# Pairing a minibinder with the strands of QueD

An exposed β-strand poses two chemical problems. Its backbone needs hydrogen-bond partners, while its side chains, here a mix of aromatic, aliphatic and charged groups, need compatible neighbours once water is displaced. Our target is 6-carboxytetrahydropterin synthase QueD from Chromatiaceae, and the binder has 88 residues.

Target sequence: MTDKLFYFANATFHAARQLPNLPDGHPARRRHGHSFTARLRAQLPADWAQFAGAATGQLSAALTEQVAALNYCDLNEIMPLPNDAALAMWLRERLALPGLVQLGVDSTADQGAVVSERGEIELWRRWRFEAAHRCQTFRLGINADECTVMVLK

Starting binder: MKILKIRAYIFPPFRGNGNAGKNGEIWIRIGIEQEDEDEDDDADFPAELLEELEELFELLIELAESILKAEDFEEAFEFFIEVLLKLS

The two are predicted to dock like this:
């Protein structure tokens, strides 16, 4: 018995933006550009594609069609504060993909945002490093799974 | 109800020696989750909340970058985790 499969797609777009909400002196307050990558993960219904084997190509084409509206644009003319999360939410709404699990927008290889089908939002940032001098630190097993509970609104 | 979560971790985690020559990653994630799965709470995410979330994230990034440049990375990272735990 075959269950739905997870499908992935990505598409790149190039655009400029300003993020004036950031503190004075932050470089992203000035107009700047990125090569963004939109990424998604979905459990597509079995009959979503035109025929067996077409799902990956059709999914990629659908995502590419939606990012085309952002390509070579000033994103502030499209939405008020075009941070990575706002871009991900904008694409999720327009794509309206059945079975969408997550959609993310990376502004660089090391930062981005992810939104879920239910509207959960996560911002992320990573730092990459050589592990030679870090092995003893990693053996301490430092982990902060804790959360701050805050009633928003 | 929306819940603010802040997480930091090292990926991949090492127990013992880890992989010789393999690069590591440190991640910071800040997110808002929907605790209540009732569809009645299906309101749009306010733009003001996105702004506040991004502002908090940038402050955490600045703190993390300062700590990650410390000569005693282990001690600095433990301090960073303690700060995150106080926020959570």
């Amino acid at each position: 018995m075959t269950d739905k499969l997870f499908y992935f797609a990505n598409a790149t777009f190039h655009a400029a933006r300003q993020l004036p909400n950031l503190p004075d002196g932050h470089p992203a307050r000035r107009r700047h550009g990125h090569s963004f990558t939109a990424r998604l993960r979905a459990q597509l219904p079995a009959d979503w594609a035109q025929f067996a084997g077409a799902a990956t190509g059709q999914l990629s084409a659908a995502l590419t069609e939606q990012v085309a509206a952002l390509n070579y644009c000033d994103l502030n003319e499209i939405m008020p504060l075009p941070n990575d999360a706002a871009l991900a939410m904008w694409l999720r709404e327009r794509l309206a993909l059945p079975g969408l699990v997550q959609l993310g927008v990376d502004s660089t290889a090391d930062q981005g945002a992810v939104v879920s089908e239910r509207g959960e939002i996560e911002l992320w940032r990573r730092w990459r490093f050589e592990a030679a001098h870090r092995c003893q630190t990693f053996r301490l097993g430092i982990n902060a799974d804790e959360c701050t509970v805050m009633v928003l609104k | 109800m929306k819940i603010l979560k802040i997480r930091a971790y090292i990926f991949p985690p090492f127990r013992g020696n880890g992989n010789a020559g393999k690069n590591g990653e440190i991640w910071i994630r800040i997110g808002i989750e929907q605790e209540d799965e009732d569809e009645d709470d299906d309101a749009d995410f306010p733009a003001e909340l996105l702004e506040e979330l991004e502002e908090l994230f940038e402050l955490l990034i600045e703190l993390a970058e300062s700590i990650l440049k410390a000569e005693d990375f282990e001690e600095a990272f433990e301090f960073f985790i303690e700060v995150l735990l106080k926020l959570s």

All structures and binding changes described here are computed predictions, not observations. Each design makes one or more swaps in the parent, the best design so far. Swapped residues always belong to the binder.

## Design 1: K5→N/I10→V/I61→V

In the first strand, K5 touches target C147 and I10 touches F138. In the first helix, I61 lies against target R125 and W127. What these swaps produce is weaker predicted binding. The model cannot place the binder reliably. Shorter side chains may leave gaps, but no single swap can be blamed.

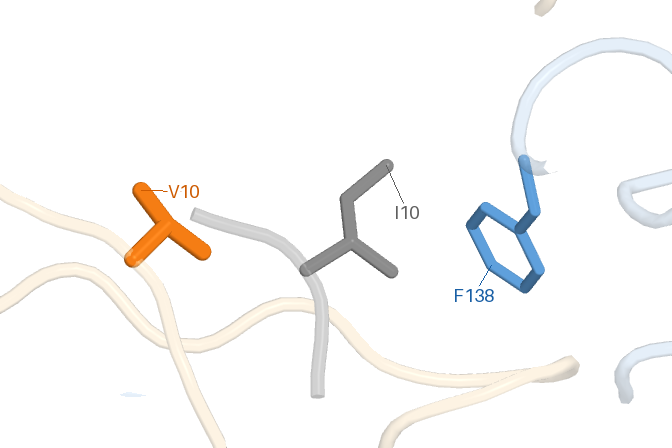
I10→V near target F138, with the variant laid onto the parent's pose, the old side chain gray, the new one orange and the target blue. Here and below, any dashes link polar atoms that lie close in one sampled model; some don't hold up in repeat predictions, and the text doesn't count them.

## Design 2: E25→D

E25, in the second strand, forms a salt bridge with target R126. Owing to this swap, the modelled complex weakens greatly. No dependable pose emerges. Aspartate keeps the charge but is one methylene shorter, so reach probably matters here.

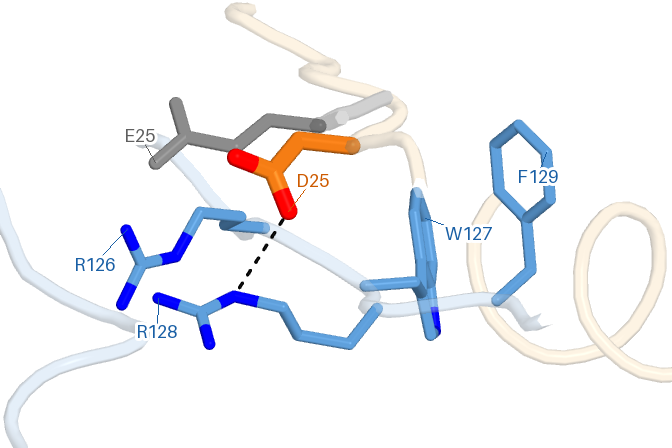
E25→D beside target R126, W127, R128 and F129.

## Design 3: F45→R

The loop residue F45 rests on target I121. With arginine here, the binder is expected to bind less avidly. Its placement becomes uncertain, plausibly because a charged group is a poor substitute for a ring against an aliphatic surface.

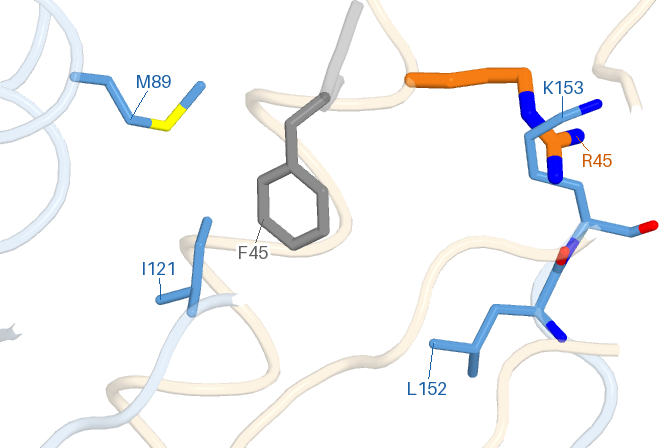
F45→R, laid onto the parent's pose, with target M89, I121, L152 and K153.

## Design 4: I32→L

I32, in the second strand, pairs its backbone with target I121 and touches L152. What the swap produces is tighter predicted binding, and this design becomes the parent. L32 keeps the backbone bond but loses the L152 contact, and some helix contacts also lapse. The contacts do not explain the gain.

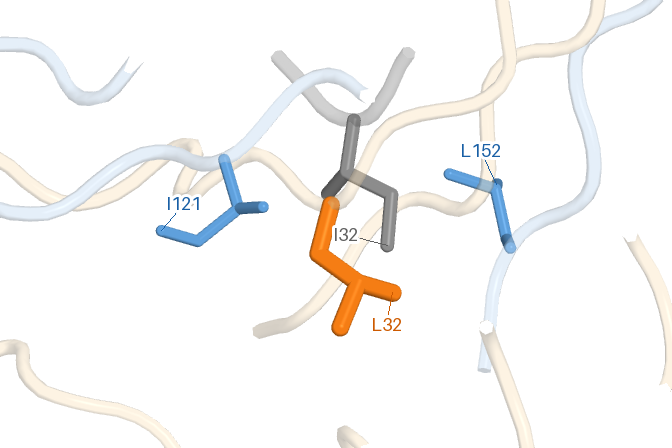
I32→L with target I121 and L152.

## Design 5: I10→T

In this parent, I10 lies against target F129. Owing to the swap, the predicted complex weakens. T10 makes no lasting contact and binder F14 leaves target F138, although contacts form elsewhere. Threonine may be too small or polar for this aromatic neighbourhood.

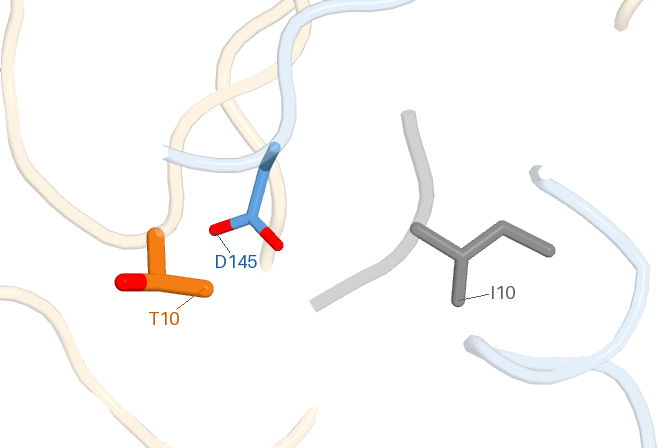
I10→T near target D145, with the parent laid onto the new pose.

## Design 6: R15→T/K22→G/E39→P

All three sit in loops. R15 touches target G141 and I142, K22 grazes A131, and E39 has no regular partner. With these swaps, the binder is predicted to bind more avidly, and all three are carried forward.

T15 loses its hold, G22 still grazes A131, and P39 brushes target R118. That arginine gains backbone hydrogen bonds with binder Q34 and D41 and a salt bridge with D36. Proline may organize the acidic loop around it, though its effect is not isolated.

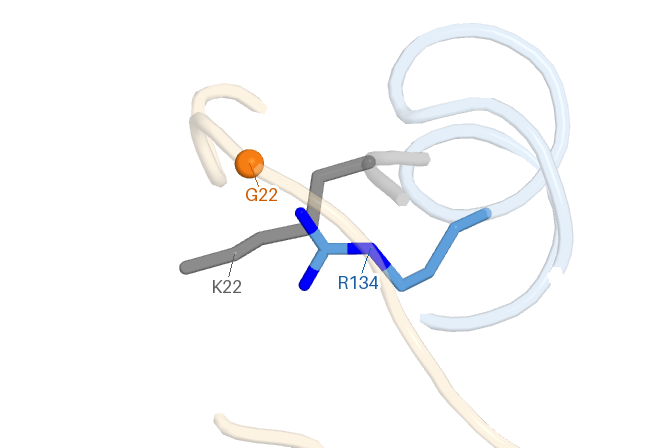
K22→G near target R134, with the parent laid onto the new pose.

## Design 7: G16→I/A43→I/F73→P

In the loops, G16 skims target R139, while A43 bonds to the backbone of target R118 and touches E120. F73, in the second helix, meets target H133. What this combination produces is weaker computed binding.

I43 keeps the bond and spreads across target R118 to E120, but I16 and P73 hold no contact, and binder Q34, D41 and D42 lose interactions. A crowded loop or a proline-distorted helix could be responsible.

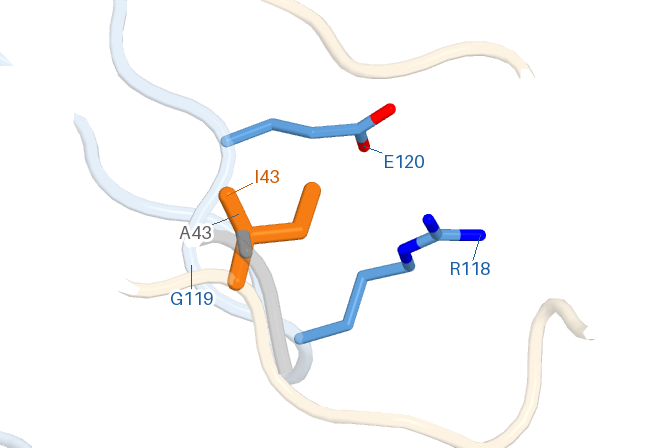
A43→I with target R118, G119 and E120.

## Design 8: L50→S/E54→K/A64→D

Along the first helix, L50 touches target M89, E54 hydrogen-bonds to target N21 and N83, and A64 meets target W127. Owing to these swaps, the modelled complex weakens sharply. No trustworthy pose remains. Lost hydrophobic surface, a reversed charge and a carboxylate against tryptophan are all plausible causes.

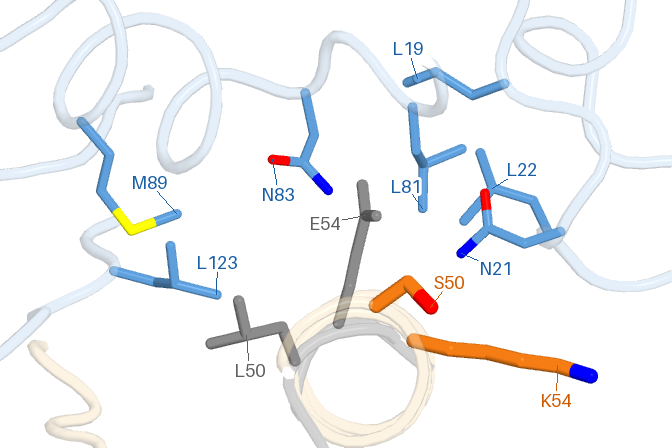
E54→K and L50→S with target N21, L22, N83, M89 and their neighbours.

## Design 9: I30→F/F45→L/F57→D

I30, in the second strand, pairs with and leans on target L123. F45 touches target E120 and I121, and F57, in the first helix, covers L123, W124 and R125. With these swaps, the binder is expected to bind far less avidly. Its position is unresolved. Crowding at 30 or a buried charge at 57 could each contribute.

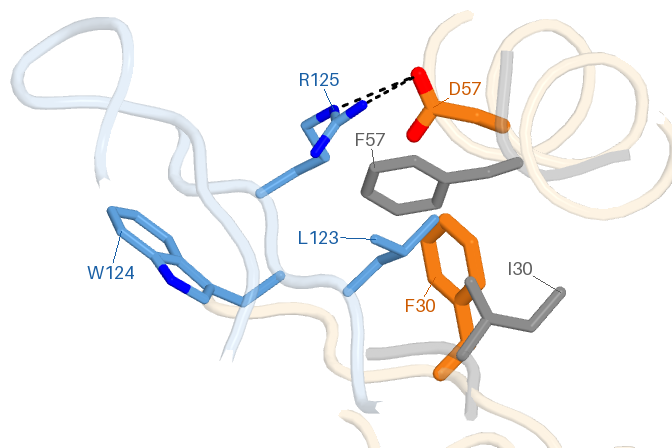
I30→F and F57→D with target L123, W124 and R125.

## Design 10: F57→L

The ring of F57 spans target L123 to R125. What leucine produces here is much weaker predicted binding. L57 reaches only L123, and the salt bridge from binder E65 to target R125 disappears. Hydrophobicity alone seems insufficient, and the site probably needs the breadth of the ring.

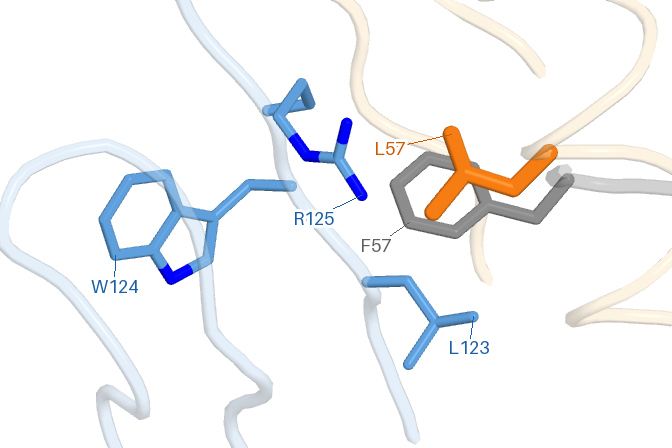
F57→L against target L123, W124 and R125.

## Design 11: M1→L/F14→M/G24→D

The terminal M1 touches target V151, the loop residue F14 meets F138 and R139, and G24, in the second strand, pairs with F129. Owing to these swaps, the computed complex weakens. D24 keeps the backbone bond, but L1 only brushes the target and M14 disengages. Reduced packing is a likely cause, though the added charge may also cost something.

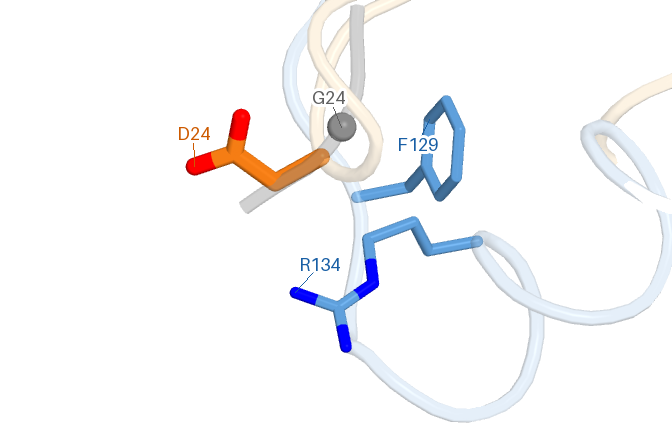
G24→D with target F129 and R134.

## Design 12: G18→P

G18 lies in a loop with no persistent target contact. With proline here, the binder is predicted to bind about as before, and the parent is kept. P18 also finds no partner, which may explain the tolerance.

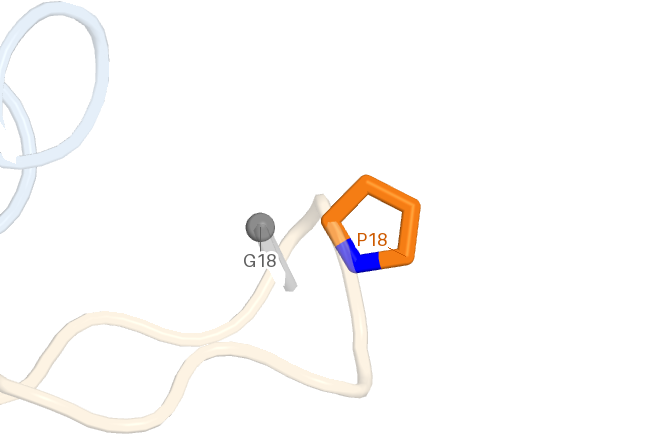
G18→P, with the parent laid onto the new pose and no target residue near enough to draw.

## Design 13: K5→P/I30→Q/E78→L

Here K5 touches target V149, I30 lies on L123, and E78, in the second helix, meets I142. What these swaps produce is far weaker modelled binding.

P5 only skims target D145 to T148, L78 holds no contact, and binder Q34 and D36 release target R118. Q30 keeps its backbone bond to L123 but loses the packing. Both proline, which lacks an amide hydrogen, and polar glutamine probably suit these strand positions poorly.

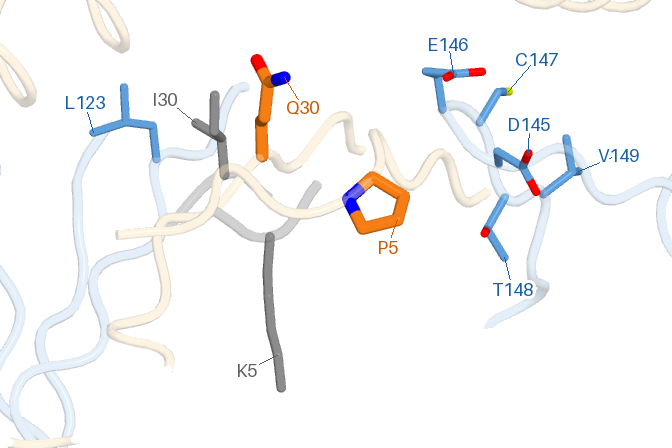
I30→Q and K5→P with target L123 and D145 to V149.

## Design 14: W27→N/I28→T/E74→R

In the second strand, W27 lies over target W124 and R126, while I28 pairs with R125 and touches W127. E74, in the second helix, meets target T137 and I142. Owing to these swaps, the predicted complex weakens greatly. The model settles on no clear arrangement. Removing nonpolar surface from both faces of the strand is a likely cause, but the charge reversal may contribute.

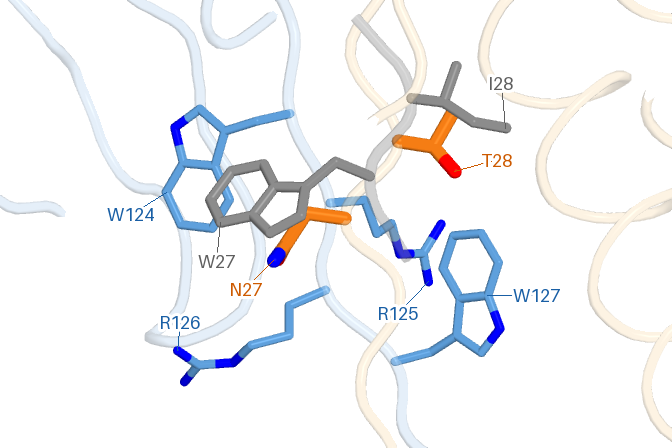
I28→T and W27→N with target W124 to W127.

## Design 15: K2→N/I28→Y/I30→Y

The strand residues K2, I28 and I30 pair with the backbones of target L152, R125 and L123, and the isoleucines also contact W127 and L123. With these swaps, the binder is expected to bind much less avidly. There is no reliable pose to inspect, but tyrosines may be too bulky for these spaces.

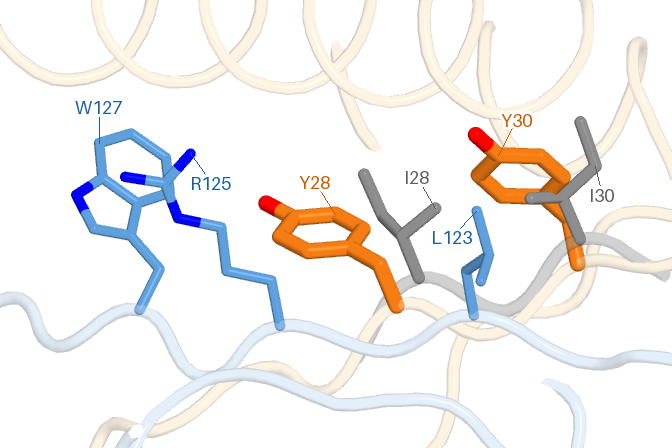
I28→Y and I30→Y with target L123, R125 and W127.

## Design 16: F11→L/D42→E/A64→L

F11, in the first strand, has no stable target contact. The loop residue D42 forms a salt bridge with target R92 and touches R118, but sits near the like-charged E93. A64 meets target W127. What these swaps produce is tighter predicted binding, giving a new parent.

E42 keeps the salt bridge while leaving E93 and R118, L64 rests on W127, and L11 stays unengaged. Binder P13 gains contact with target A131. Less repulsion and fuller cover of the tryptophan are reasonable explanations, but neither is tested alone.

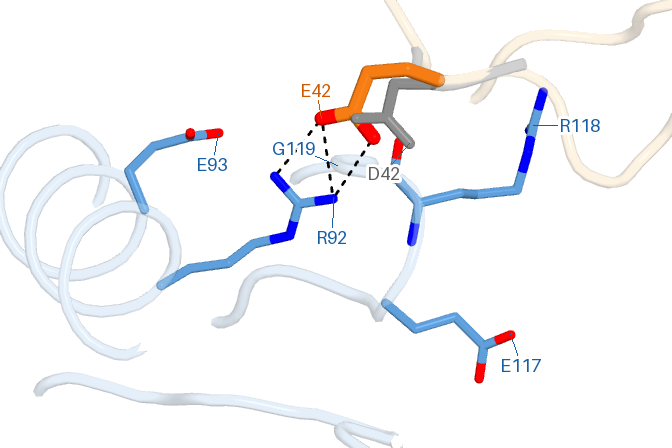
D42→E with target R92, E93 and E117 to G119.

## Design 17: K2→P/L4→R/E65→D

In the first strand, K2 and L4 pair with target L152 and M150. E65, in the first helix, forms a salt bridge with target R125 and a hydrogen bond with W127. Owing to these swaps, the modelled complex weakens severely.

P2 lets go and R4 takes over L152, suggesting that the strand slips out of register. D65 merely grazes W127 and is probably too short to reach R125.

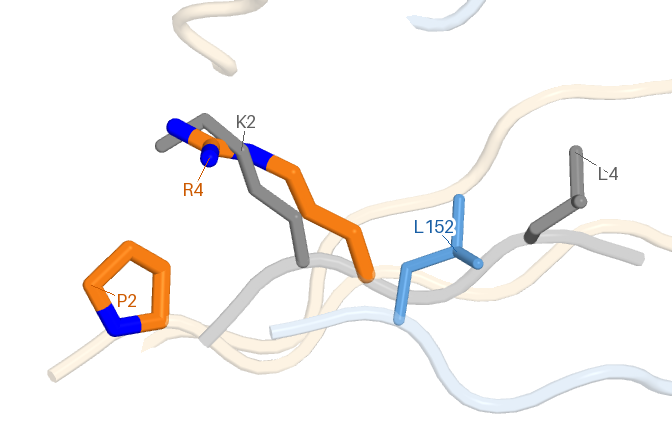
L4→R and K2→P near target L152, with the parent laid onto the new pose.

## Design 18: K5→A

In this parent, K5 lies against target E146 and forms a salt bridge with it. With alanine here, the binder is predicted to bind far less avidly. No convincing pose is found. Lysine's charge probably matters, and since its partner varies among parents, its length may matter too.

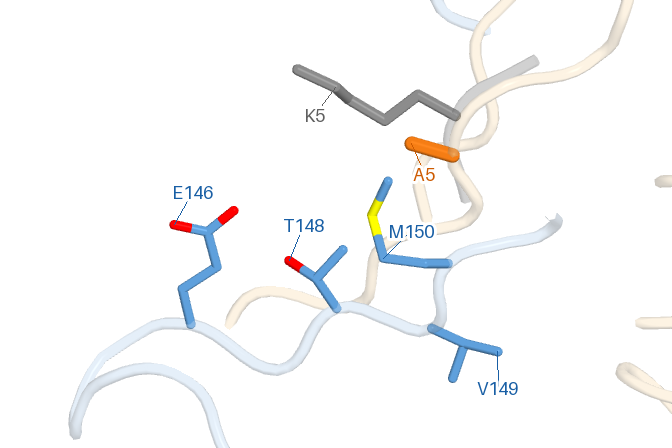
K5→A with target E146, T148, V149 and M150.

## The resulting binder: F11→L/R15→T/K22→G/I32→L/E39→P/D42→E/A64→L

Design 16 is the best overall and includes the swaps of designs 4 and 6. It is predicted to bind far better than the start, and its interface is modelled with confidence.

Final binder: MKILKIRAYILPPFTGNGNAGGNGEIWIRIGLEQEDEDPDDEADFPAELLEELEELFELLIELLESILKAEDFEEAFEFFIEVLLKLS

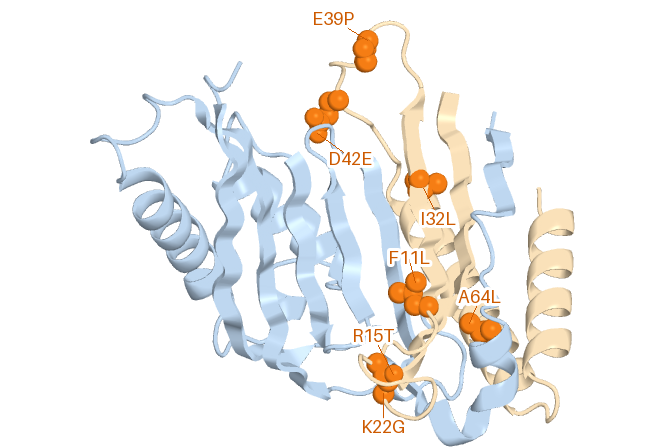
The whole final complex, with the target pale blue, the binder pale orange and side chains that differ from the start as orange spheres.

## What the predictions favour

The predictions favour a binder that pairs with two target strands. Binder positions 24 to 32 run along target F129 to I121, and positions 2, 4 and 6 pair with target L152, M150 and T148.

Around this pairing, hydrophobic side chains need to fit closely. Single swaps support phenylalanine at binder 45 and 57, isoleucine at 10 and leucine at 32. Combined swaps suggest, less firmly, tryptophan at 27, isoleucine at 28 and 30, and leucine at 50 and 64.

Charged side chains appear to need reach. The favoured pairs are binder E25 with target R126 and binder K5 with target E146. More tentatively, binder E65, E42 and D36 suit target R125, R92 and R118.

The predictions argue against shortening these salt bridges, placing polar or oversized residues against target L123 to W127, and putting proline in a paired strand. Loop positions with little target contact appear to offer the most freedom.